# Side-chain swaps in a minibinder against a clostridial HPt domain

A phenylalanine on a target helix sits at the centre of this binding site, with leucines, a methionine and several arginines around it. The target is an HPt domain-containing protein from Clostridia, and its sequence here may cover only one domain.

Target sequence: MEEQEMNEALRKKLLGAGVDLDSALERFMGNEGLYLRFAGRFLEDRNYEELLKAMEKGDTKAAFAAAHTLKGVSGNLSFNCLYGRVAAVVEPLRCGDLEAARKLLPELSGAFEEIRAVLEELKI

Starting minibinder, 82 residues: SDGLGPEDRARRERQRAVTAAGNTAIALAAAYGIKASDKPMLRAFIGFVRKILAKIRKHLDDPELIRRIEELLARLEEEDAR

Predicted structure:
């Protein structure tokens, strides 16, 4: 337990980007430092980019695989808003309905970009 | 569906939280890989996994989850020895 508690500005930004910090700290048993290390690793996750690429190509199977993985990671990091948007996209992809998934993609992209912007500050 | 008294709800919430922590540790280790090249993170995660295991043994009757966490801990300790 070396680090101080999470910076108040960062906490507010994470909450504003749809992170469920109560759930996050419960999952990490109060270890804020470890949580932030794993959350920062999300910047290296390629599933969002793979999802976009698969959707552009019309590759519904690859899109489903990427979305399903992104959903799992989002849930484990308590990115609640992103999790919900990804979950909404996973269902039409499961059914092979690419056009329905594409209609939902802008909201997913918005939630992802909000999280990414906040997490980029952790590198400082 | 049928809720019991406050003590039963508290126990179930505790069991849910411990289960969630265990599943989260397993999933994040699989997704991100924690290597000897980042010893501080690896050792912090080992400590966290040990705490999870102790809580699972204390609060859950879940031999499968225990086995999965023990396997994870063994792999992390092997990585730390490199």
């Amino acid at each position: 337990m070396e680090e101080q508690e999470m910076n108040e500005a960062l906490r507010k930004k994470l909450l504003g980007a749809g992170v469920d910090l109560d759930s996050a700290l419960e999952r990490f048993m109060g270890n804020e430092g470890l949580y932030l290390r794993f959350a920062g690793r999300f910047l290296e996750d390629r599933n969002y980019e793979e999802l976009l690429k698969a959707m552009e190509k019309g590759d519904t199977k690859a899109a489903f695989a990427a979305a399903h993985t992104l959903k799992g990671v989002s849930g484990n990091l308590s990115f609640n808003c992103l999790y919900g948007r990804v979950a909404a996209v996973v269902e039409p992809l499961r059914c092979g309905d690419l056009e329905a998934a594409r209609k939902l993609l802008p909201e997913l992209s918005g939630a992802f970009e909000e999280i990414r912007a906040v997490l980029e500050e952790l590198k400082i | 569906s049928d809720g019991l008294g406050p003590e039963d709800r508290a126990r179930r919430e505790r069991q849910r939280a411990v289960t969630a922590a265990g599943n989260t540790a397993i999933a994040l280790a699989a997704a991100y890989g924690i290597k000897a090249s980042d010893k501080p993170m690896l050792r912090a995660f080992i400590g966290f996994v040990r705490k999870i295991l102790a809580k699972i043994r204390k609060h859950l009757d879940d031999p499968e989850l225990i086995r999965r966490i023990e396997e994870l801990l063994a792999r992390l300790e092997e990585e730390d020895a490199r």

None of these binders has been made or assayed, so all structures and binding effects are predictions.

The central phenylalanine is target F38. The binder surrounds it with L28 from its first helix, Y32 and I34 from the following loop, and M41 and F45 from its second helix. Each round applies one or two swaps to the parent, the best design up to that point.

## Round 1: A to F at position 21, N to T at position 23

This pair scores below the parent. Binder F21 keeps the alanine's contact with target R27 and reaches M29, while T23 makes no lasting contact. Binder A17 leaves target E26, I52 leaves M29, and T24 loses its hydrogen bond to N76. The ring may displace its neighbours, although neither swap is tested alone.

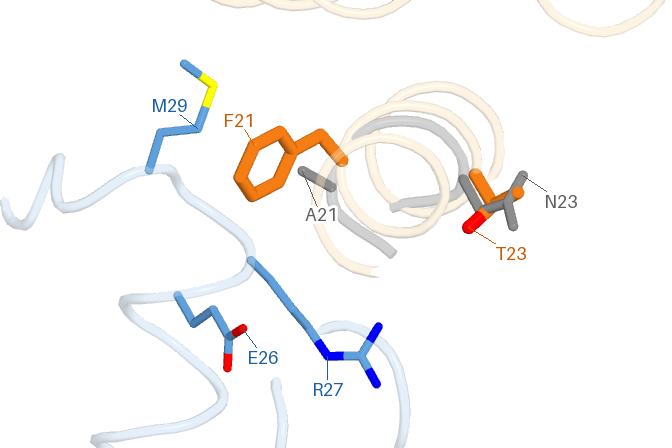
A to F at position 21 and N to T at position 23, with old side chains gray, new ones orange, and target E26, R27 and M29 blue. These views use one predicted model apiece and draw its polar contacts as dashes; the text goes by what most predictions agree on, which may be fewer bonds.

## Round 2: T to Q at position 24, Y to I at position 32

Predicted affinity falls steeply. Binder Q24 still rests against target R27, but lacks the threonine's hydrogen bonds to R27 and N76 and its contact with F28. Binder I32 retains target F38 and R41 and takes over L77 from binder L28. Glutamine may be too long here, but either swap could be responsible.

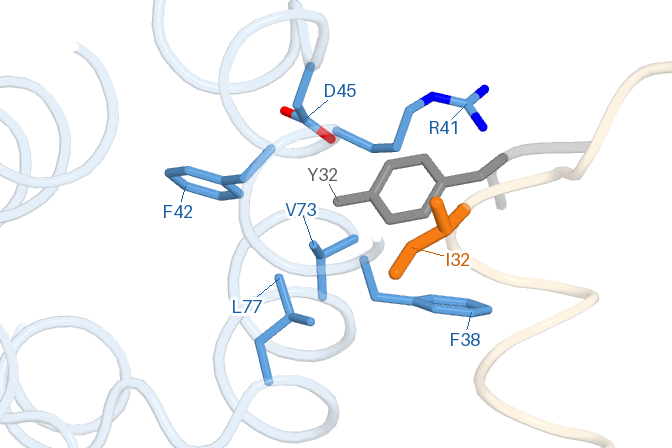
Y to I at position 32, with target F38, R41 and L77.

## Round 3: Y to M at position 32, I to W at position 52

The variant scores far below the parent. Binder M32 gives up target F38, touches F42 and V73, and forms a backbone hydrogen bond to R41. Binder W52 meets target M29 as isoleucine does. Binder T24 loses its hydrogen bonds, suggesting that the disturbance spreads beyond the swapped positions.

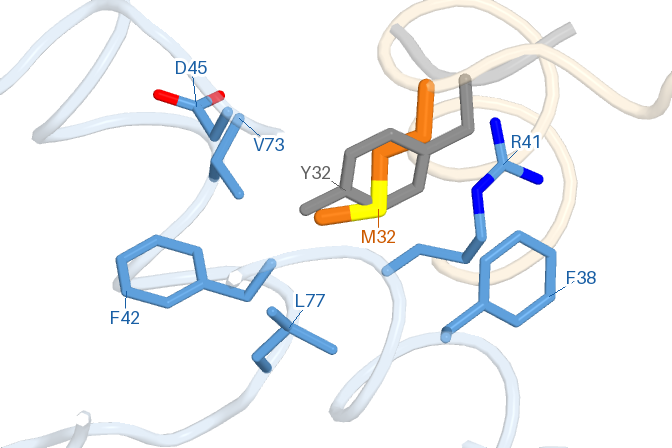
Y to M at position 32, near target F38, R41, F42 and V73.

## Round 4: Y to N at position 32

With this single swap, computed binding goes down. Binder N32 still touches target F38 but no longer reaches R41, and binder L28 parts from target L77. A short amide probably cannot replace the broad surface that an aromatic ring offers an arginine.

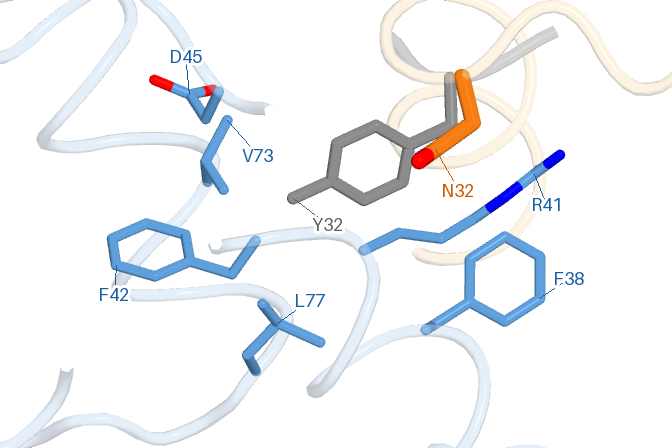
Y to N at position 32, beside target F38 and R41.

## Round 5: L to S at position 28

Serine is predicted to be harmful. The binder's leucine lies among target F28, F38, N76 and L77, whereas serine only touches F38 and hydrogen-bonds to N76. The new polar bond apparently does not repay the loss of hydrophobic packing.

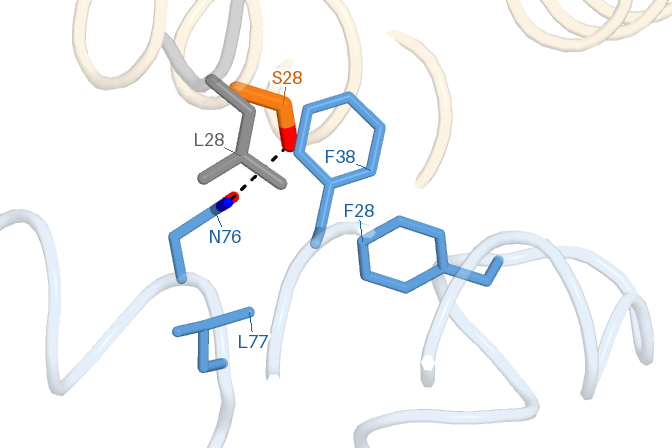
L to S at position 28, among target F28, F38, N76 and L77.

## Round 6: A to G at position 27, M to F at position 41

Predicted affinity rises, and both swaps pass into the new parent. Binder F41 keeps the methionine's contacts with target R37, F38 and R41 and adds L34. Binder position 27 only grazes target N76 with either residue. Wider hydrophobic coverage could explain the gain, but so could a subtle effect of glycine. It comes despite the loss of binder T24's hydrogen bond to N76.

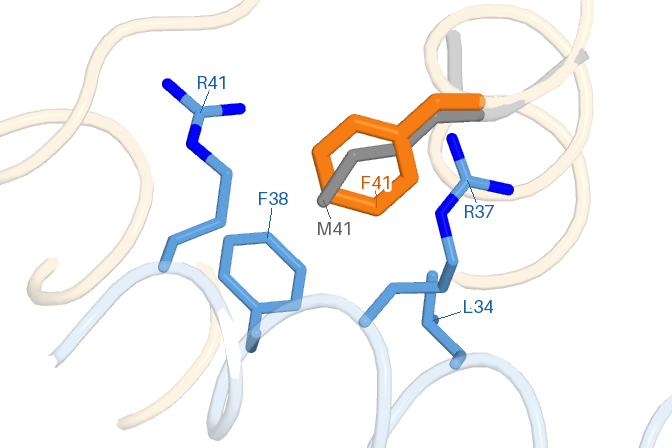
M to F at position 41, with target L34, R37, F38 and R41.

## Round 7: F to M at position 41, F to V at position 48

Computed binding goes up, making this variant the parent. The restored binder M41 touches the same residues as the phenylalanine, including target L34. Binder V48 retains target F28, M29 and L34 and adds N31, while binder T24 regains its hydrogen bond to N76. The compact valine may let the helix settle better, though its effect is not isolated. Binder G27 stays.

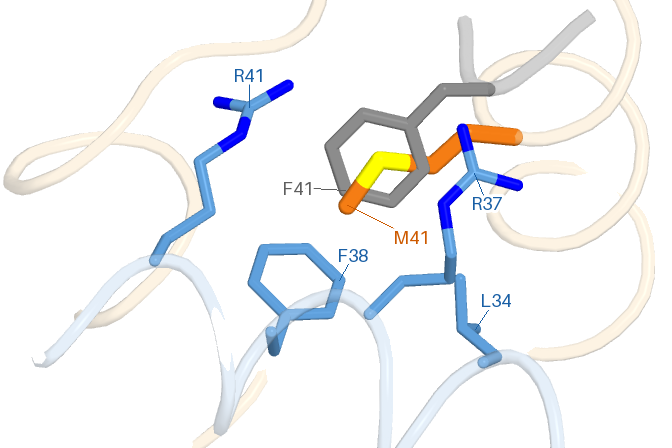
F to M at position 41, with target L34, R37, F38 and R41.

## Round 8: A to P at position 20, D to Q at position 38

Together these swaps are predicted to be very harmful. Binder D38 forms a salt bridge with target R37, whereas neutral Q38 merely brushes R41. Binder M41 also loses target L34 and R41. Position 20 remains marginal to the interface, but proline can distort a helix, so both the lost charge and backbone strain are plausible causes.

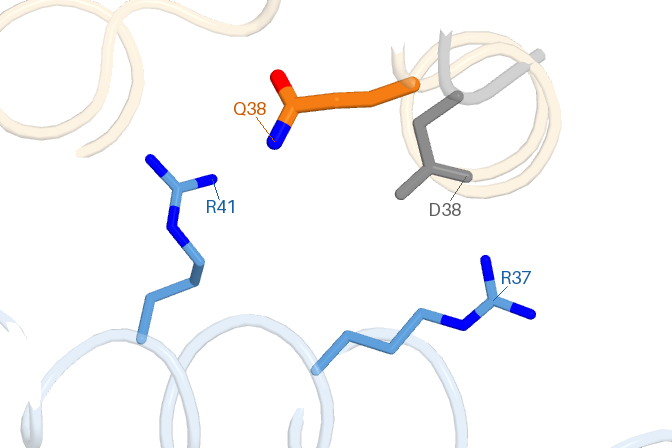
D to Q at position 38, near target R37 and R41.

## Round 9: G to P at position 33

The proline variant scores above the parent and replaces it. The backbone hydrogen bond from binder position 33 to target R41 persists, and neighbouring Y32 gains a contact with target F42. Proline restricts the backbone far more than glycine, so it probably steadies the loop in a shape that suits the target.

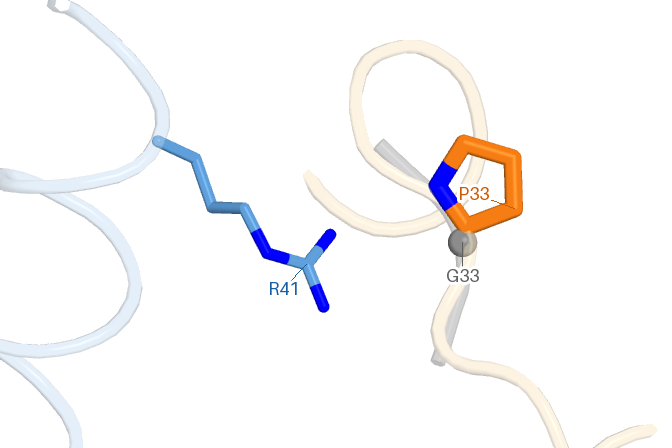
G to P at position 33, beside target R41.

## Round 10: D to E at position 8

Predicted affinity is essentially unchanged, and the parent stays. Neither acid at this position in the binder's first helix makes a persistent contact with the target.

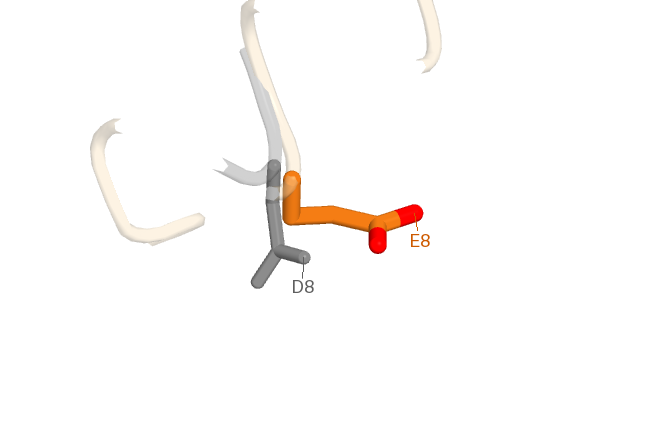
D to E at position 8, with no target residue close enough to draw.

## Round 11: I to M at position 26, A to S at position 36

The pair is predicted to be harmless, but is not carried forward. Binder position 26, in the first helix, and position 36, in the loop, have no stable target partner before or after.

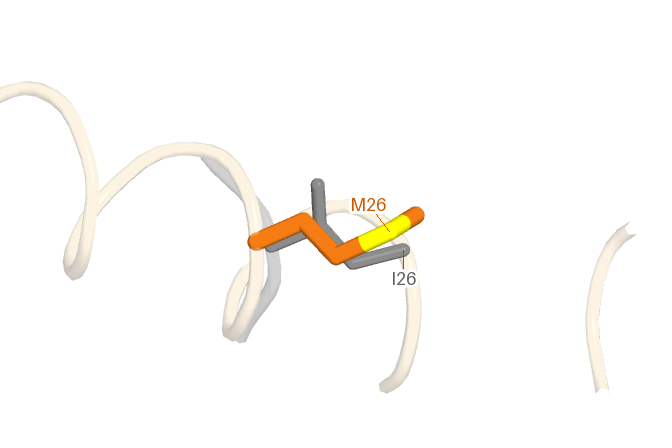
I to M at position 26, with no target residue nearby.

## Round 12: L to Y at position 28, V to M at position 48

Computed binding goes down sharply. Binder Y28 hydrogen-bonds to the backbone of target F38 but loses target F28 and N76, while binder M48 loses M29 and N31. In the binder's loop, Y32 leaves target F38 and the D38 salt bridge breaks. The larger side chains may crowd the interface, although their separate shares are unknown.

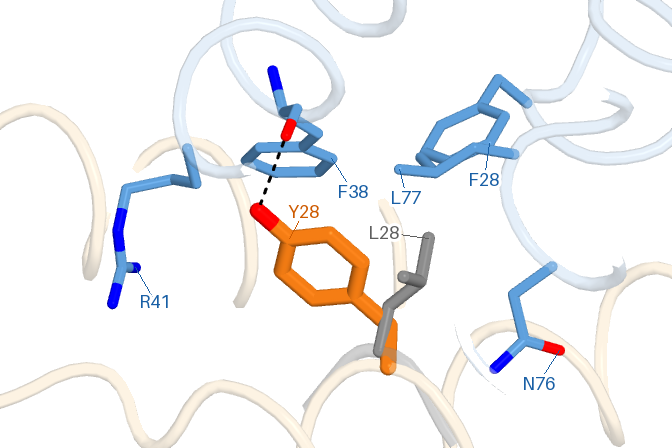
L to Y at position 28, among target F28, F38, N76 and L77.

## Round 13: T to L at position 24, K to W at position 51

This design scores well below the parent, a large drop. Binder L24 gains target F28, but its side chain cannot hydrogen-bond to R27 or N76. Binder W51, like the lysine, lies against target M29. Binder A17, Y32 and M41 lose target E26, F42 and L34 respectively, hinting that added bulk shifts the binder.

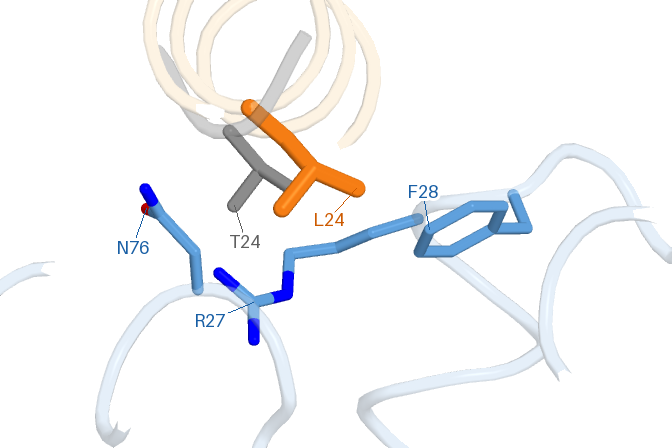
T to L at position 24, with target R27, F28 and N76.

## Round 14: F to L at position 45

Leucine scores about level with the parent, which is retained. Binder L45 covers target L34 and F38 just as phenylalanine does, so a sizeable hydrophobic side chain seems sufficient without a ring.

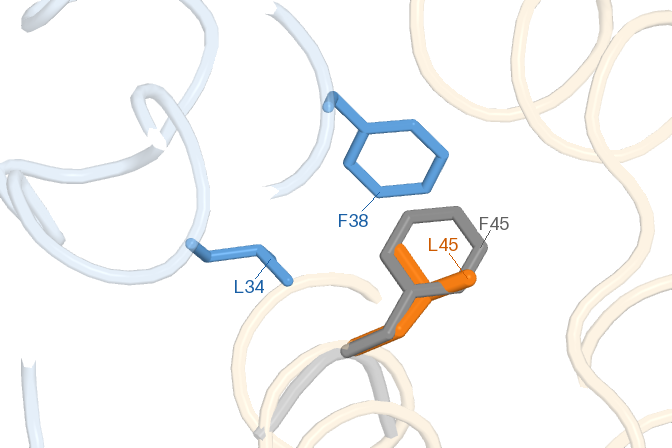
F to L at position 45, against target L34 and F38.

## Round 15: A to E at position 10, I to V at position 52

Computed binding holds steady, and neither swap is kept. Binder position 10 has no regular target contact either way, and V52, although shorter than isoleucine, still reaches target M29.

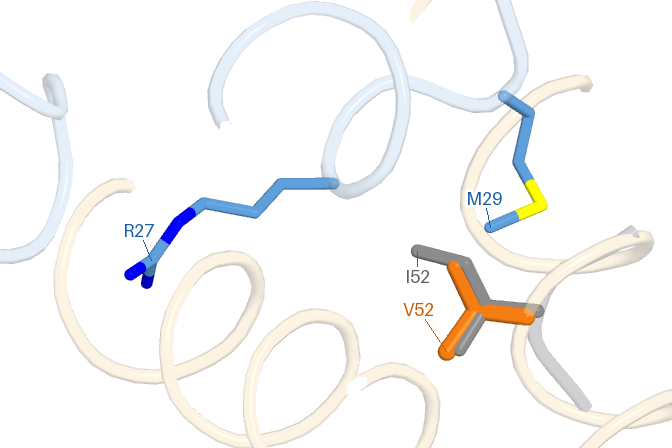
I to V at position 52, near target R27 and M29.

## Round 16: A to V at position 17, T to V at position 24

The two valines are predicted to be harmless, leaving the parent in place. Binder V17 still meets target E26. Binder V24 stays against target R27 and N76 without the threonine's hydrogen bonds. Valine resembles threonine in shape, while the longer glutamine and leucine both appear in much poorer designs, so compactness may matter more here than hydrogen bonding.

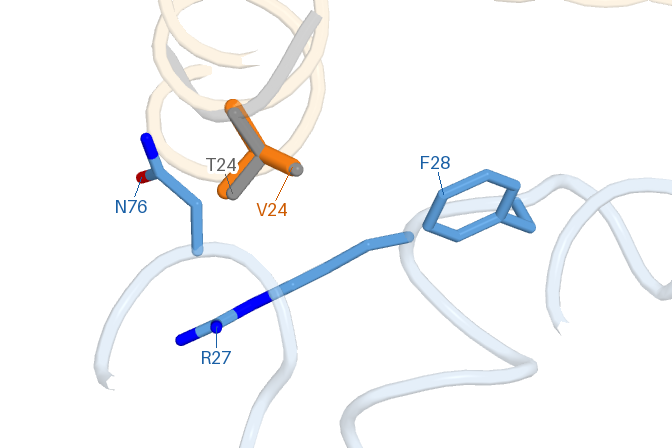
T to V at position 24, with target R27, F28 and N76.

## Round 17: Y to T at position 32, K to L at position 51

Predicted affinity falls. In this parent, binder Y32 spans target F38, R41, F42, D45 and V73 and hydrogen-bonds to D45, while threonine reaches only F38 and R41. Binder L51 preserves the contact with target M29. The missing ring is the likelier cause, in line with round 4.

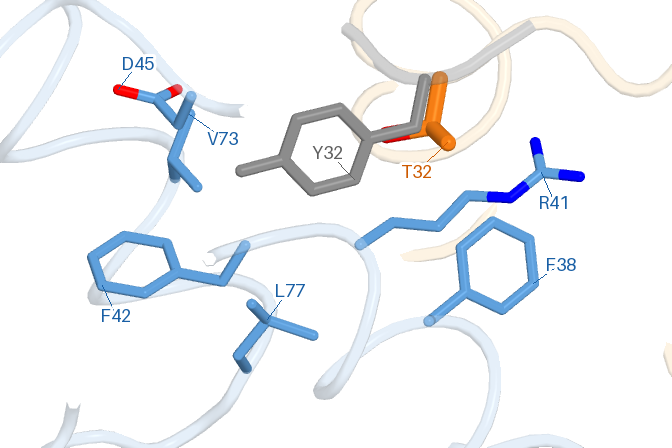
Y to T at position 32, with target F38, R41, F42, D45 and V73.

## Round 18: D to E at position 38, K to L at position 55

The variant scores about the same as the parent and is not adopted. Binder E38 forms a salt bridge with target R41 instead of R37, and binder L55 rests on target M29 as lysine does. Either arginine appears to be an acceptable partner for the acid.

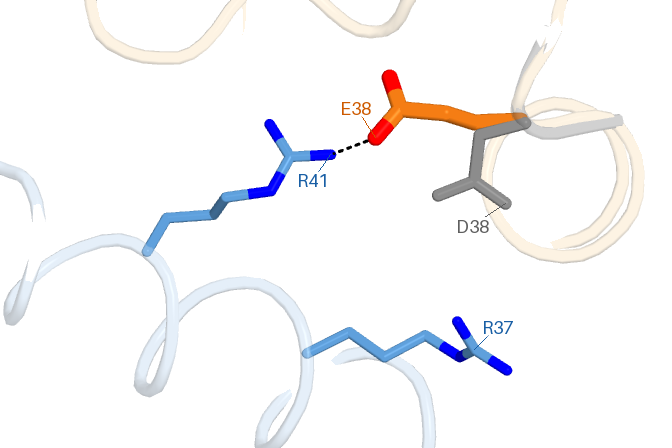
D to E at position 38, near target R37 and R41.

## The resulting design and the target's preferences

The best design is the parent from round 9, which scores far above the start and has a confidently predicted interface. It carries A to G at position 27, G to P at position 33 and F to V at position 48.

Final sequence: SDGLGPEDRARRERQRAVTAAGNTAIGLAAAYPIKASDKPMLRAFIGVVRKILAKIRKHLDDPELIRRIEELLARLEEEDAR

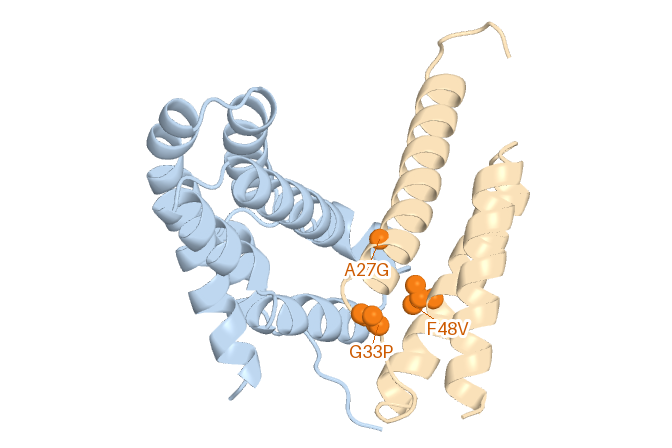
The final complex, with the target pale blue, the binder pale orange and side chains that differ from the start as orange spheres.

The predictions favor a closely fitted hydrophobic centre around target F38. On the binder, this means leucine at position 28, tyrosine at 32, methionine or possibly phenylalanine at 41, and phenylalanine or leucine at 45. In the loop they favor proline at 33, the only gain traced to a single swap, and an acid at 38 facing target R37 or R41.

Compact, branched side chains appear to suit the binder's flanking positions: threonine or valine at 24, against target R27 and N76, and valine at 48, against target F28, M29 and L34. This evidence comes from paired swaps and is less certain.

The predictions disfavor small polar residues at binder positions 28 and 32. With the same caution about pairs, they also argue against extra bulk at 21, 24, 28 and 48, a neutral residue at 38, and proline within the first helix.